Substitutions in an antibody Fv against a RelE/ParE family toxin

Target, a type II toxin-antitoxin system RelE/ParE family toxin from Eubacteriales: MSEREQYRLVISKRAAFQLRNHAVFAARLEERLAQRLMSDFQNAAEALTRMPFQAPYFDSDILPRKVYRKLLFGKRYLMLYKVQGQTIYIEFVADCRQDDTWLLQ

Starting Fv, with VH and VL each numbered sequentially: VH: QVQLVQSGAEVKKPGASVKVSCKASGYTFTVYYIHWVRQAPGQGLEWMGRIYPNSGYTKYAPRLQDRVTMTRDTSTSTVYMELSSLRSEDTAVYYCARDYIFSPFDYWGQGTTVTVSS VL: DVVMTQSPLSLPVTLGQPASISCKSSQSLDFELVENNLHWFQQRPGQSPRRLIYKNYPDDSGVPDRFSGSGSGTDFTLKISRVEAEDVGVYYCMQDFFGPPTFGQGTRLEIK

Modelled complex:
């Protein structure tokens, strides 16, 4: 088992709202889909606390380069996060099949 | 109907070990941390450590890290806390509690009394 | 580790009267735009702890409206607007944001 200190995790209000909206949409199709989304998110978030640099940088014309990293979870979702000091900031949660307009919100 | 059901009371002699179980039901076991918190008679709450059942990753309180081991069995949705080299000051009620990023420490087990006496 | 200091440690109260419990942290619990990273627990005699307050938001788990939390930075307060007999027990503040979870020493609420 790892003995290293985990990184602190902070979820922005925007990311939490986006995650909730994806879960609400999934639940309208089937409750189990929302539960799976939330489980996949939690597993990905926990893994980040142990391996904060596992994901590649996210390339975008909208956000600063080499700041945000993109981690895919649940096959069709991604989170954008940054690491500062010992803290992980999850700033966005999006559906991979959408264009980048959610970045302008 | 989230439940955390702990194993029964234990009486131990100094130098022995105790292993307390915490069986979870009513939720997705693997994605909630389980913490262990103990309470000596008439005293406050002392955090002992936590385990993430999906990965088995643990973090222990520094004062106890040489004596405590937390494990899990995902097939039975059960977490175990083992405390070795018992001393009289380890006499306490031991609680498990689950932790979720949007709802920390929302459910606790019923507690397991461990008595260490000569 | 963040040290949580409660006062008073013993709080005798007359039924129907308000009660107030203070909790001070050894460092600010504010973090950028996130405030009130502090929780309150109630432990009735012979029972496991129960969460009452999550970040100043009322808990949806049937916690009576007479319980409220407030504060920010290093100073936090749990208030009970009208103490009832069922409120007897020990109250703990706890932070779980900076380092390991840490609890206050507890405040024993008693009916006098």

All structures and effects on binding described here came from a structure prediction model, and none was measured in a laboratory.

Trial 1. VH Y52A+T58H changed two CDR-H2 positions in the starting design. VH Y52 had rested against target Q42 and E46 and hydrogen bonded to N43, while VH T58 had only grazed target M1 and S2. Predicted affinity was far lower, and the starting design remained the running best. The variant could not be placed on the target with confidence. Removing the tyrosine ring from the target helix was the likelier cause, although the two substitutions were not separated.

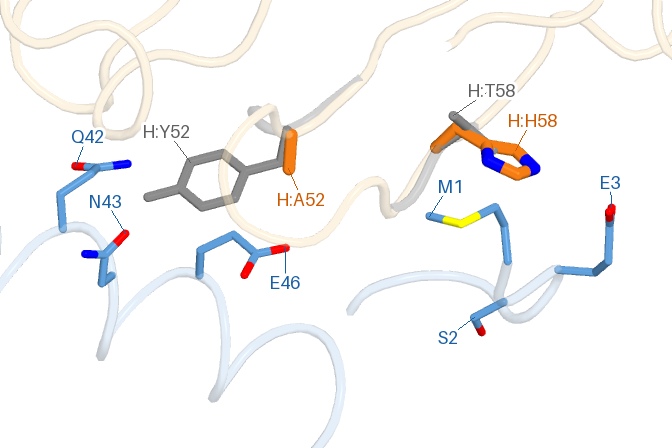
VH Y52A+T58H laid onto the earlier design's pose near target M1, S2, Q42, N43 and E46, with old side chains gray, new ones orange and target residues blue. Throughout, dashed lines are the polar contacts of just the one model drawn; the text counts only contacts that most of the models share.

Trial 2. VH G56L + VL E32L put a leucine in each chain. VH G56 had brushed target M1, and VL E32 had lain against target Y89 and hydrogen bonded to it. The pair gave a much lower predicted affinity and was dropped. No reliable complex emerged. A side chain at the glycine position may have strained CDR-H2, or CDR-L1 may have needed its polar glutamate.

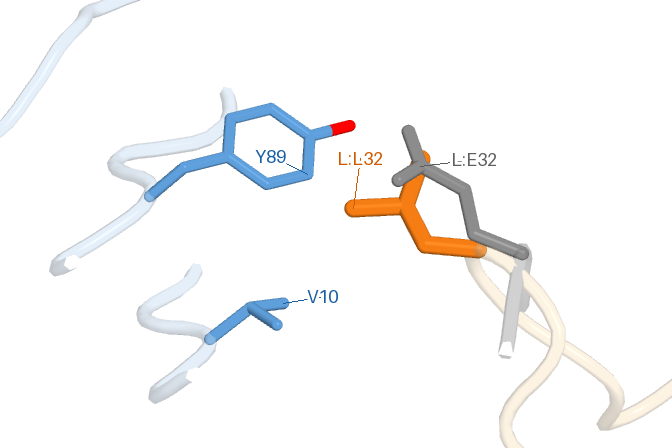
VL E32L laid onto the earlier design's pose, with target V10 and Y89.

Trial 3. VH V31S replaced a CDR-H1 valine that had sat against target S39 and Q42. Predicted affinity fell far below that of the running best, and the binding arrangement became uncertain. This part of the helix probably favored a small nonpolar contact, which a serine hydroxyl would supply poorly.

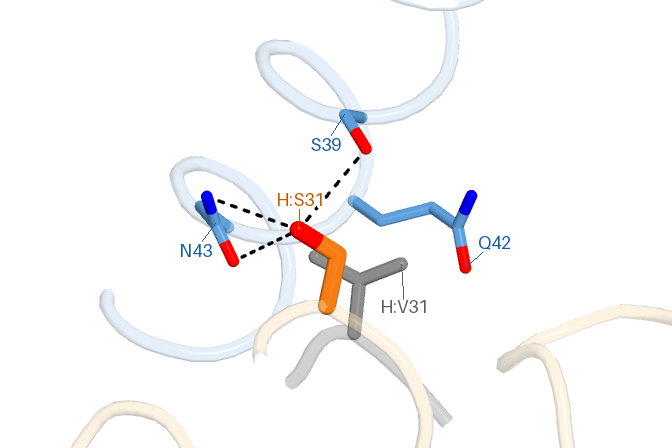
VH V31S with target S39, Q42 and N43.

Trial 4. VH F102M altered the CDR-H3 residue that had nestled among target I11, L19, M38 and F41. Predicted affinity was far lower, with no trustworthy placement of the Fv. Methionine kept the position hydrophobic, so its flexible, unbranched shape may have been what suited this patch poorly.

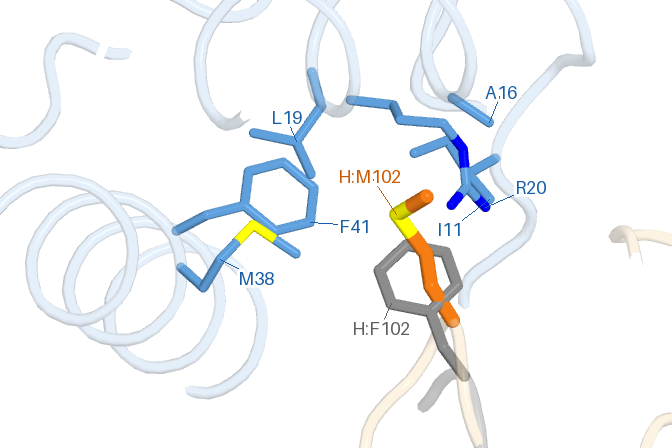
VH F102M with target I11, A16, L19, R20, M38 and F41.

Trial 5. VL L33N+G99T changed residues in CDR-L1 and CDR-L3, neither of which had touched the target consistently. Predicted affinity was higher, and this variant became the running best. VL N33 lightly brushed target S12, K13 and E91, while VL T99 made no lasting contact. Elsewhere, VH S55 gained a hydrogen bond to target E46, and VL E32 lost its hydrogen bond and packing with target Y89. Asparagine plausibly suited its polar surroundings better than leucine, but neither substitution could be credited alone.

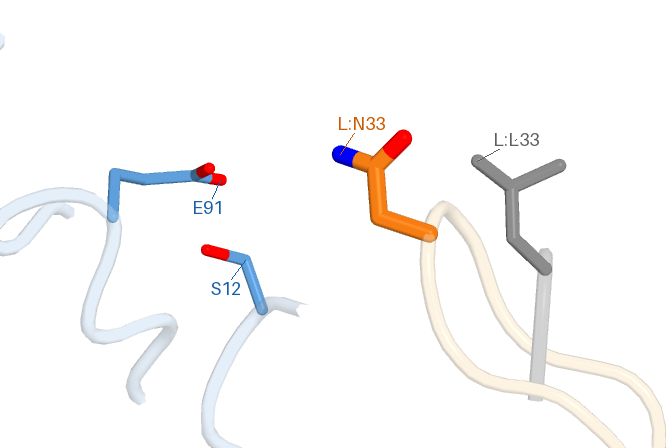
VL L33N with target S12 and E91.

Trial 6. VH Y52I exchanged the tyrosine lying on target Q42 and E46, and hydrogen bonded to N43, for a branched aliphatic residue. The result was a far lower predicted affinity. The model found no convincing complex, which suggested that hydrophobic bulk could not stand in for the flat ring, its hydroxyl or both.

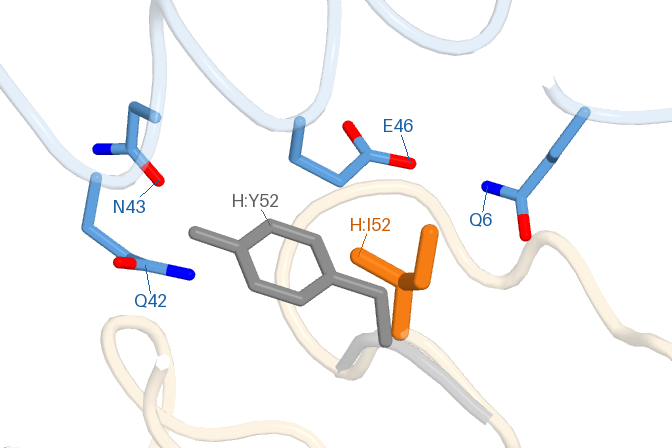
VH Y52I laid onto the earlier design's pose, with target Q6, Q42, N43 and E46.

Trial 7. VH Y100T shortened a CDR-H3 side chain that had leaned on target Q42. Predicted affinity was about the same, and the substitution was not kept. Threonine still reached target Q42, and VH K59 gained a salt bridge to target E3. The aromatic ring therefore appeared dispensable here.

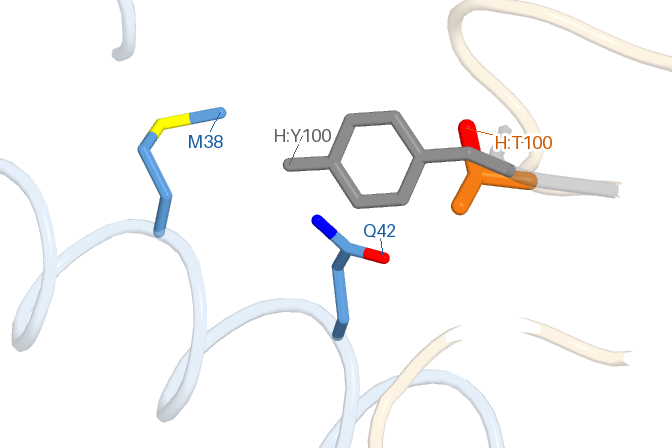
VH Y100T with target M38 and Q42.

Trial 8. VH Y100D placed an acid at the same position, where tyrosine had met target Q42. Predicted affinity was much lower, and no dependable pose was obtained. Since the similarly small threonine had been tolerated, charge was a likelier cause than size. A carboxylate is costly to bury, and target E46 lay just a helical turn from Q42.

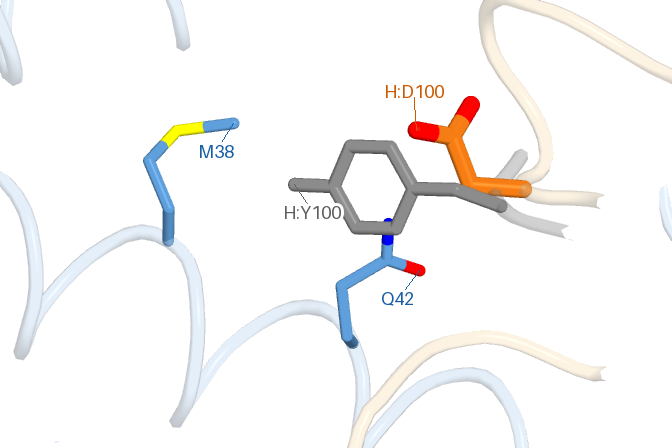
VH Y100D with target M38 and Q42.

Trial 9. VH K59D reversed the charge of a CDR-H2 lysine that had formed a salt bridge with target E5. Predicted affinity came out lower, so the lysine stayed. The aspartate only skimmed target Q6. Hydrogen bonds from VH S55 to target E46 and from VH Y57 to the backbone of target R4 disappeared, although VH Y33 gained one to target E46. The target's glutamate-rich N-terminal stretch probably disfavored another acid nearby.

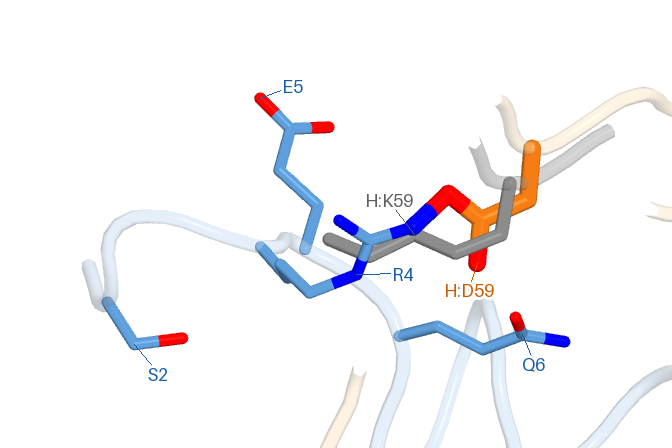
VH K59D with target S2, R4, E5 and Q6.

Trial 10. VH V31A+Y100H changed the valine touching target S39 and Q42 along with the tyrosine touching Q42. Predicted affinity was essentially unchanged, and neither was carried forward. VH A31 kept the contact with target S39, while VH H100 both touched and hydrogen bonded to target Q42. VH Y52 added packing against target N43, and the VH I101 backbone bonded to target Q42. Alanine may have preserved the nonpolar character that serine lacked, or histidine may have offset a loss.

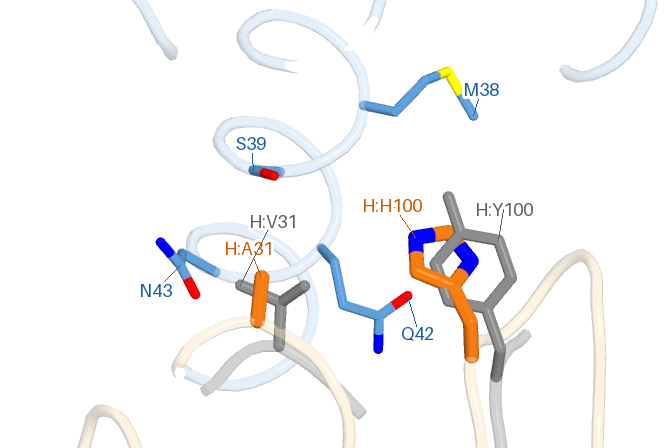
VH V31A+Y100H with target M38, S39, Q42 and N43.

Trial 11. VH N54Y enlarged a CDR-H2 residue that had been in marginal contact with target N43. Predicted affinity was far lower, and the Fv had no well-defined position on the target. So faint a contact did not explain the drop, though the ring may have crowded the helix or disturbed the loop's turn.

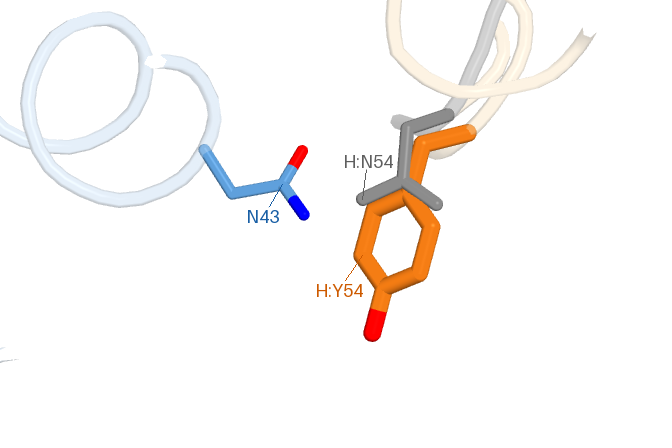
VH N54Y with target N43.

Trial 12. VH Y33S removed a CDR-H1 tyrosine that had hydrogen bonded to target Q6 and pressed against E46. This left predicted affinity much lower and the complex unresolved. Serine retained a hydroxyl but was presumably too short to reach the target or fill the space left by the ring.

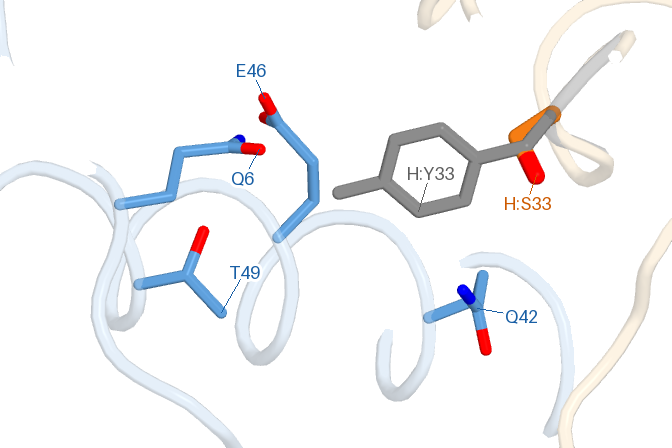
VH Y33S laid onto the earlier design's pose, with target Q6, Q42, E46 and T49.

Trial 13. VH S55D replaced the CDR-H2 serine that had hydrogen bonded to target E46. A far lower predicted affinity followed, without a credible bound structure. The likely reason was that a hydrogen bond donor had become a negative charge facing another carboxylate.

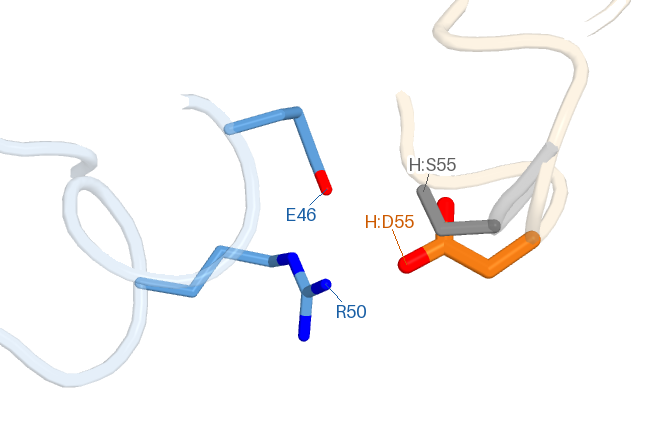
VH S55D laid onto the earlier design's pose, with target E46 and R50.

Trial 14. VL E32F changed a glutamate that by now only grazed target K82, Q84 and Y89. Predicted affinity was far lower, and the model could not settle on a pose. Those slight contacts did not account for the loss. Together with trial 2, it suggested that a bulky hydrophobic residue was poorly tolerated at this point in CDR-L1.

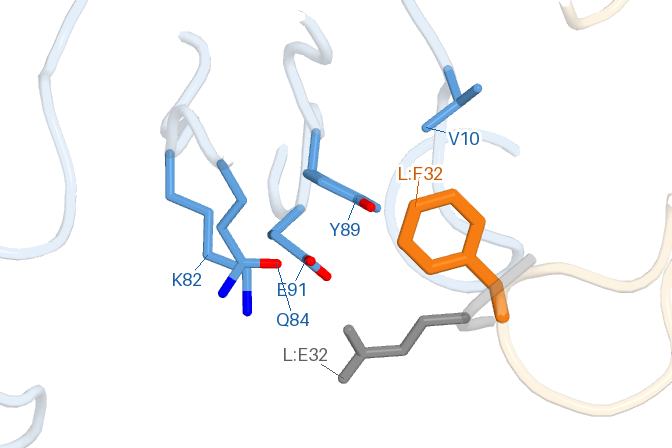
VL E32F laid onto the earlier design's pose, with target V10, K82, Q84, Y89 and E91.

Trial 15. VL N37Q lengthened a CDR-L1 side chain that had made no persistent contact with the target. Predicted affinity was higher, and the substitution joined the running best. The glutamine made no persistent contact either, and the changes appeared in the other chain. VH N54 gained a hydrogen bond to target N43, VH Y100 reached target M38, and VH I101 took over target F41 from VH F102, while VH Y33 lost its bond to target Q6. The effect was probably indirect, perhaps through a shift in how the loops sat together.

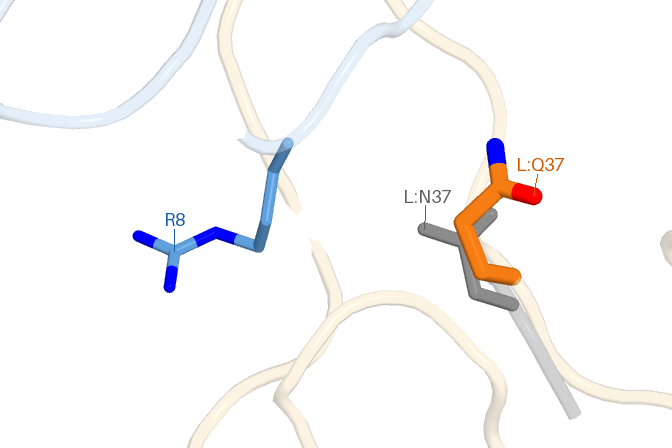
VL N37Q with target R8.

Trial 16. VH F102L replaced the phenylalanine, which now lay against target I11, A16, L19, R20 and M38. Leucine gave a higher predicted affinity and was carried forward. It kept all those contacts except target M38, and neighboring VH I101 gained packing against target L9. A compact, branched side chain may have fitted more snugly than the ring while being less flexible than methionine, although methionine had been tried in an earlier background.

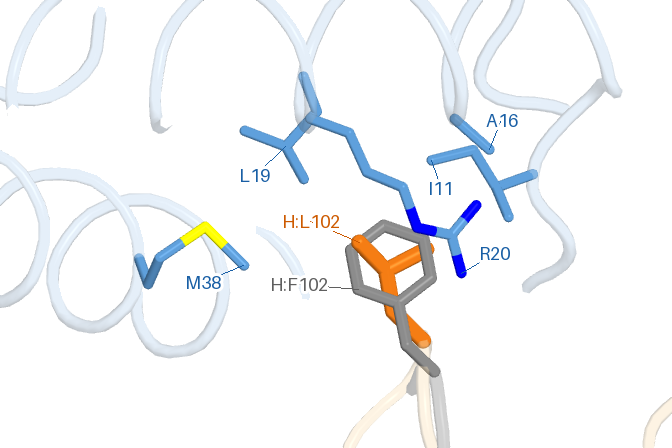
VH F102L with target I11, A16, L19, R20 and M38.

Trial 17. VH Y100R replaced a tyrosine that at this stage touched target M38 and Q42 and hydrogen bonded to the M38 backbone. Predicted affinity was higher, making this the running best. Arginine kept the packing without that hydrogen bond. VH L102 regained target M38 but lost I11, VH I101 lost target L9, and VH R50 lost its bond to target Q6. A backbone-to-backbone hydrogen bond formed between VL E35 and target I11, and VL Y57 bonded to the backbone of target A23. A preference for positive charge would fit the results with threonine, histidine and aspartate, although the arginine showed no salt bridge.

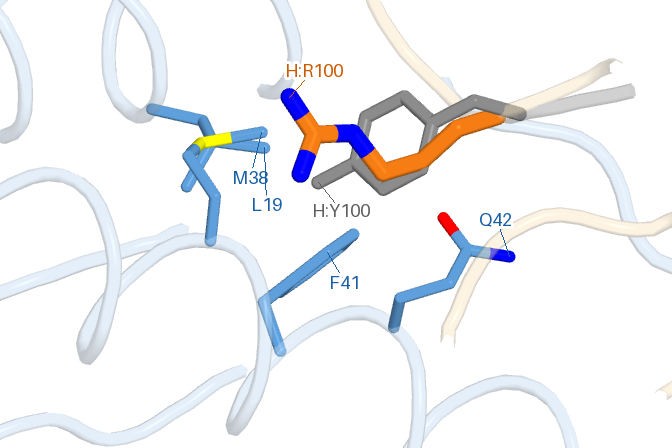
VH Y100R with target L19, M38, F41 and Q42.

The overall best design carried VH Y100R+F102L and VL L33N+N37Q+G99T. Its predicted affinity was far higher than that of the starting design, and its interface was modelled with confidence.

Final Fv: VH: QVQLVQSGAEVKKPGASVKVSCKASGYTFTVYYIHWVRQAPGQGLEWMGRIYPNSGYTKYAPRLQDRVTMTRDTSTSTVYMELSSLRSEDTAVYYCARDRILSPFDYWGQGTTVTVSS VL: DVVMTQSPLSLPVTLGQPASISCKSSQSLDFENVENQLHWFQQRPGQSPRRLIYKNYPDDSGVPDRFSGSGSGTDFTLKISRVEAEDVGVYYCMQDFFTPPTFGQGTRLEIK

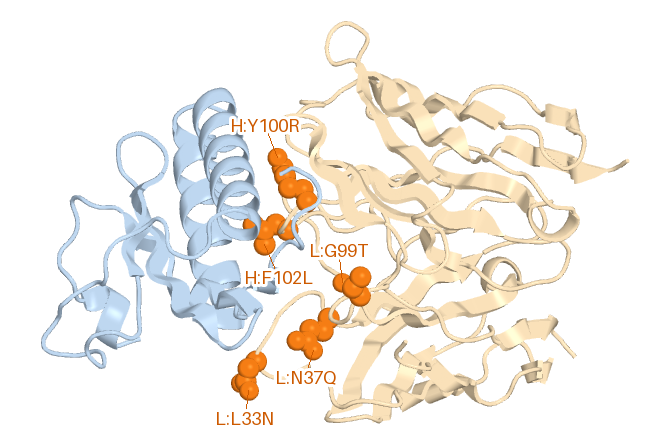
The whole final complex, with the target pale blue, the Fv pale orange and the side chains that differ from the start as orange spheres.

The predictions favored branched hydrophobic residues in CDR-H3, with VH I101 on target I11 and F41, and VH L102 on target A16, L19, R20 and M38. Beside them, VH position 100 accepted several side chains against target Q42 and did best with arginine. Along the target helix from S39 to R50, the favored arrangement was a small nonpolar residue at VH 31, tyrosines at VH 33 and 52, and the small, neutral VH N54 and S55 hydrogen bonding to target N43 and E46. VH Y57, never varied, covered target R50, and lysine was preferred to aspartate at VH 59.

In VL, the predictions favored glutamate at 32, glutamine at 37, and N33 together with T99. The backbones of VL F31, N33 and E35 bonded to target K13 or I11, and those of VL K55 and N56 to target R20. VL V34 and F97 covered the strands around target V10, and VL Y57 lay on target R20, A23, V24 and M38, though none of these three was varied.

The predictions disfavored acids at VH 55, 59 and 100, loss of the tyrosine at VH 33 or 52, serine at VH 31, methionine at VH 102, and large aromatic residues at VH 54 or VL 32, even where the original residue had scarcely touched the target.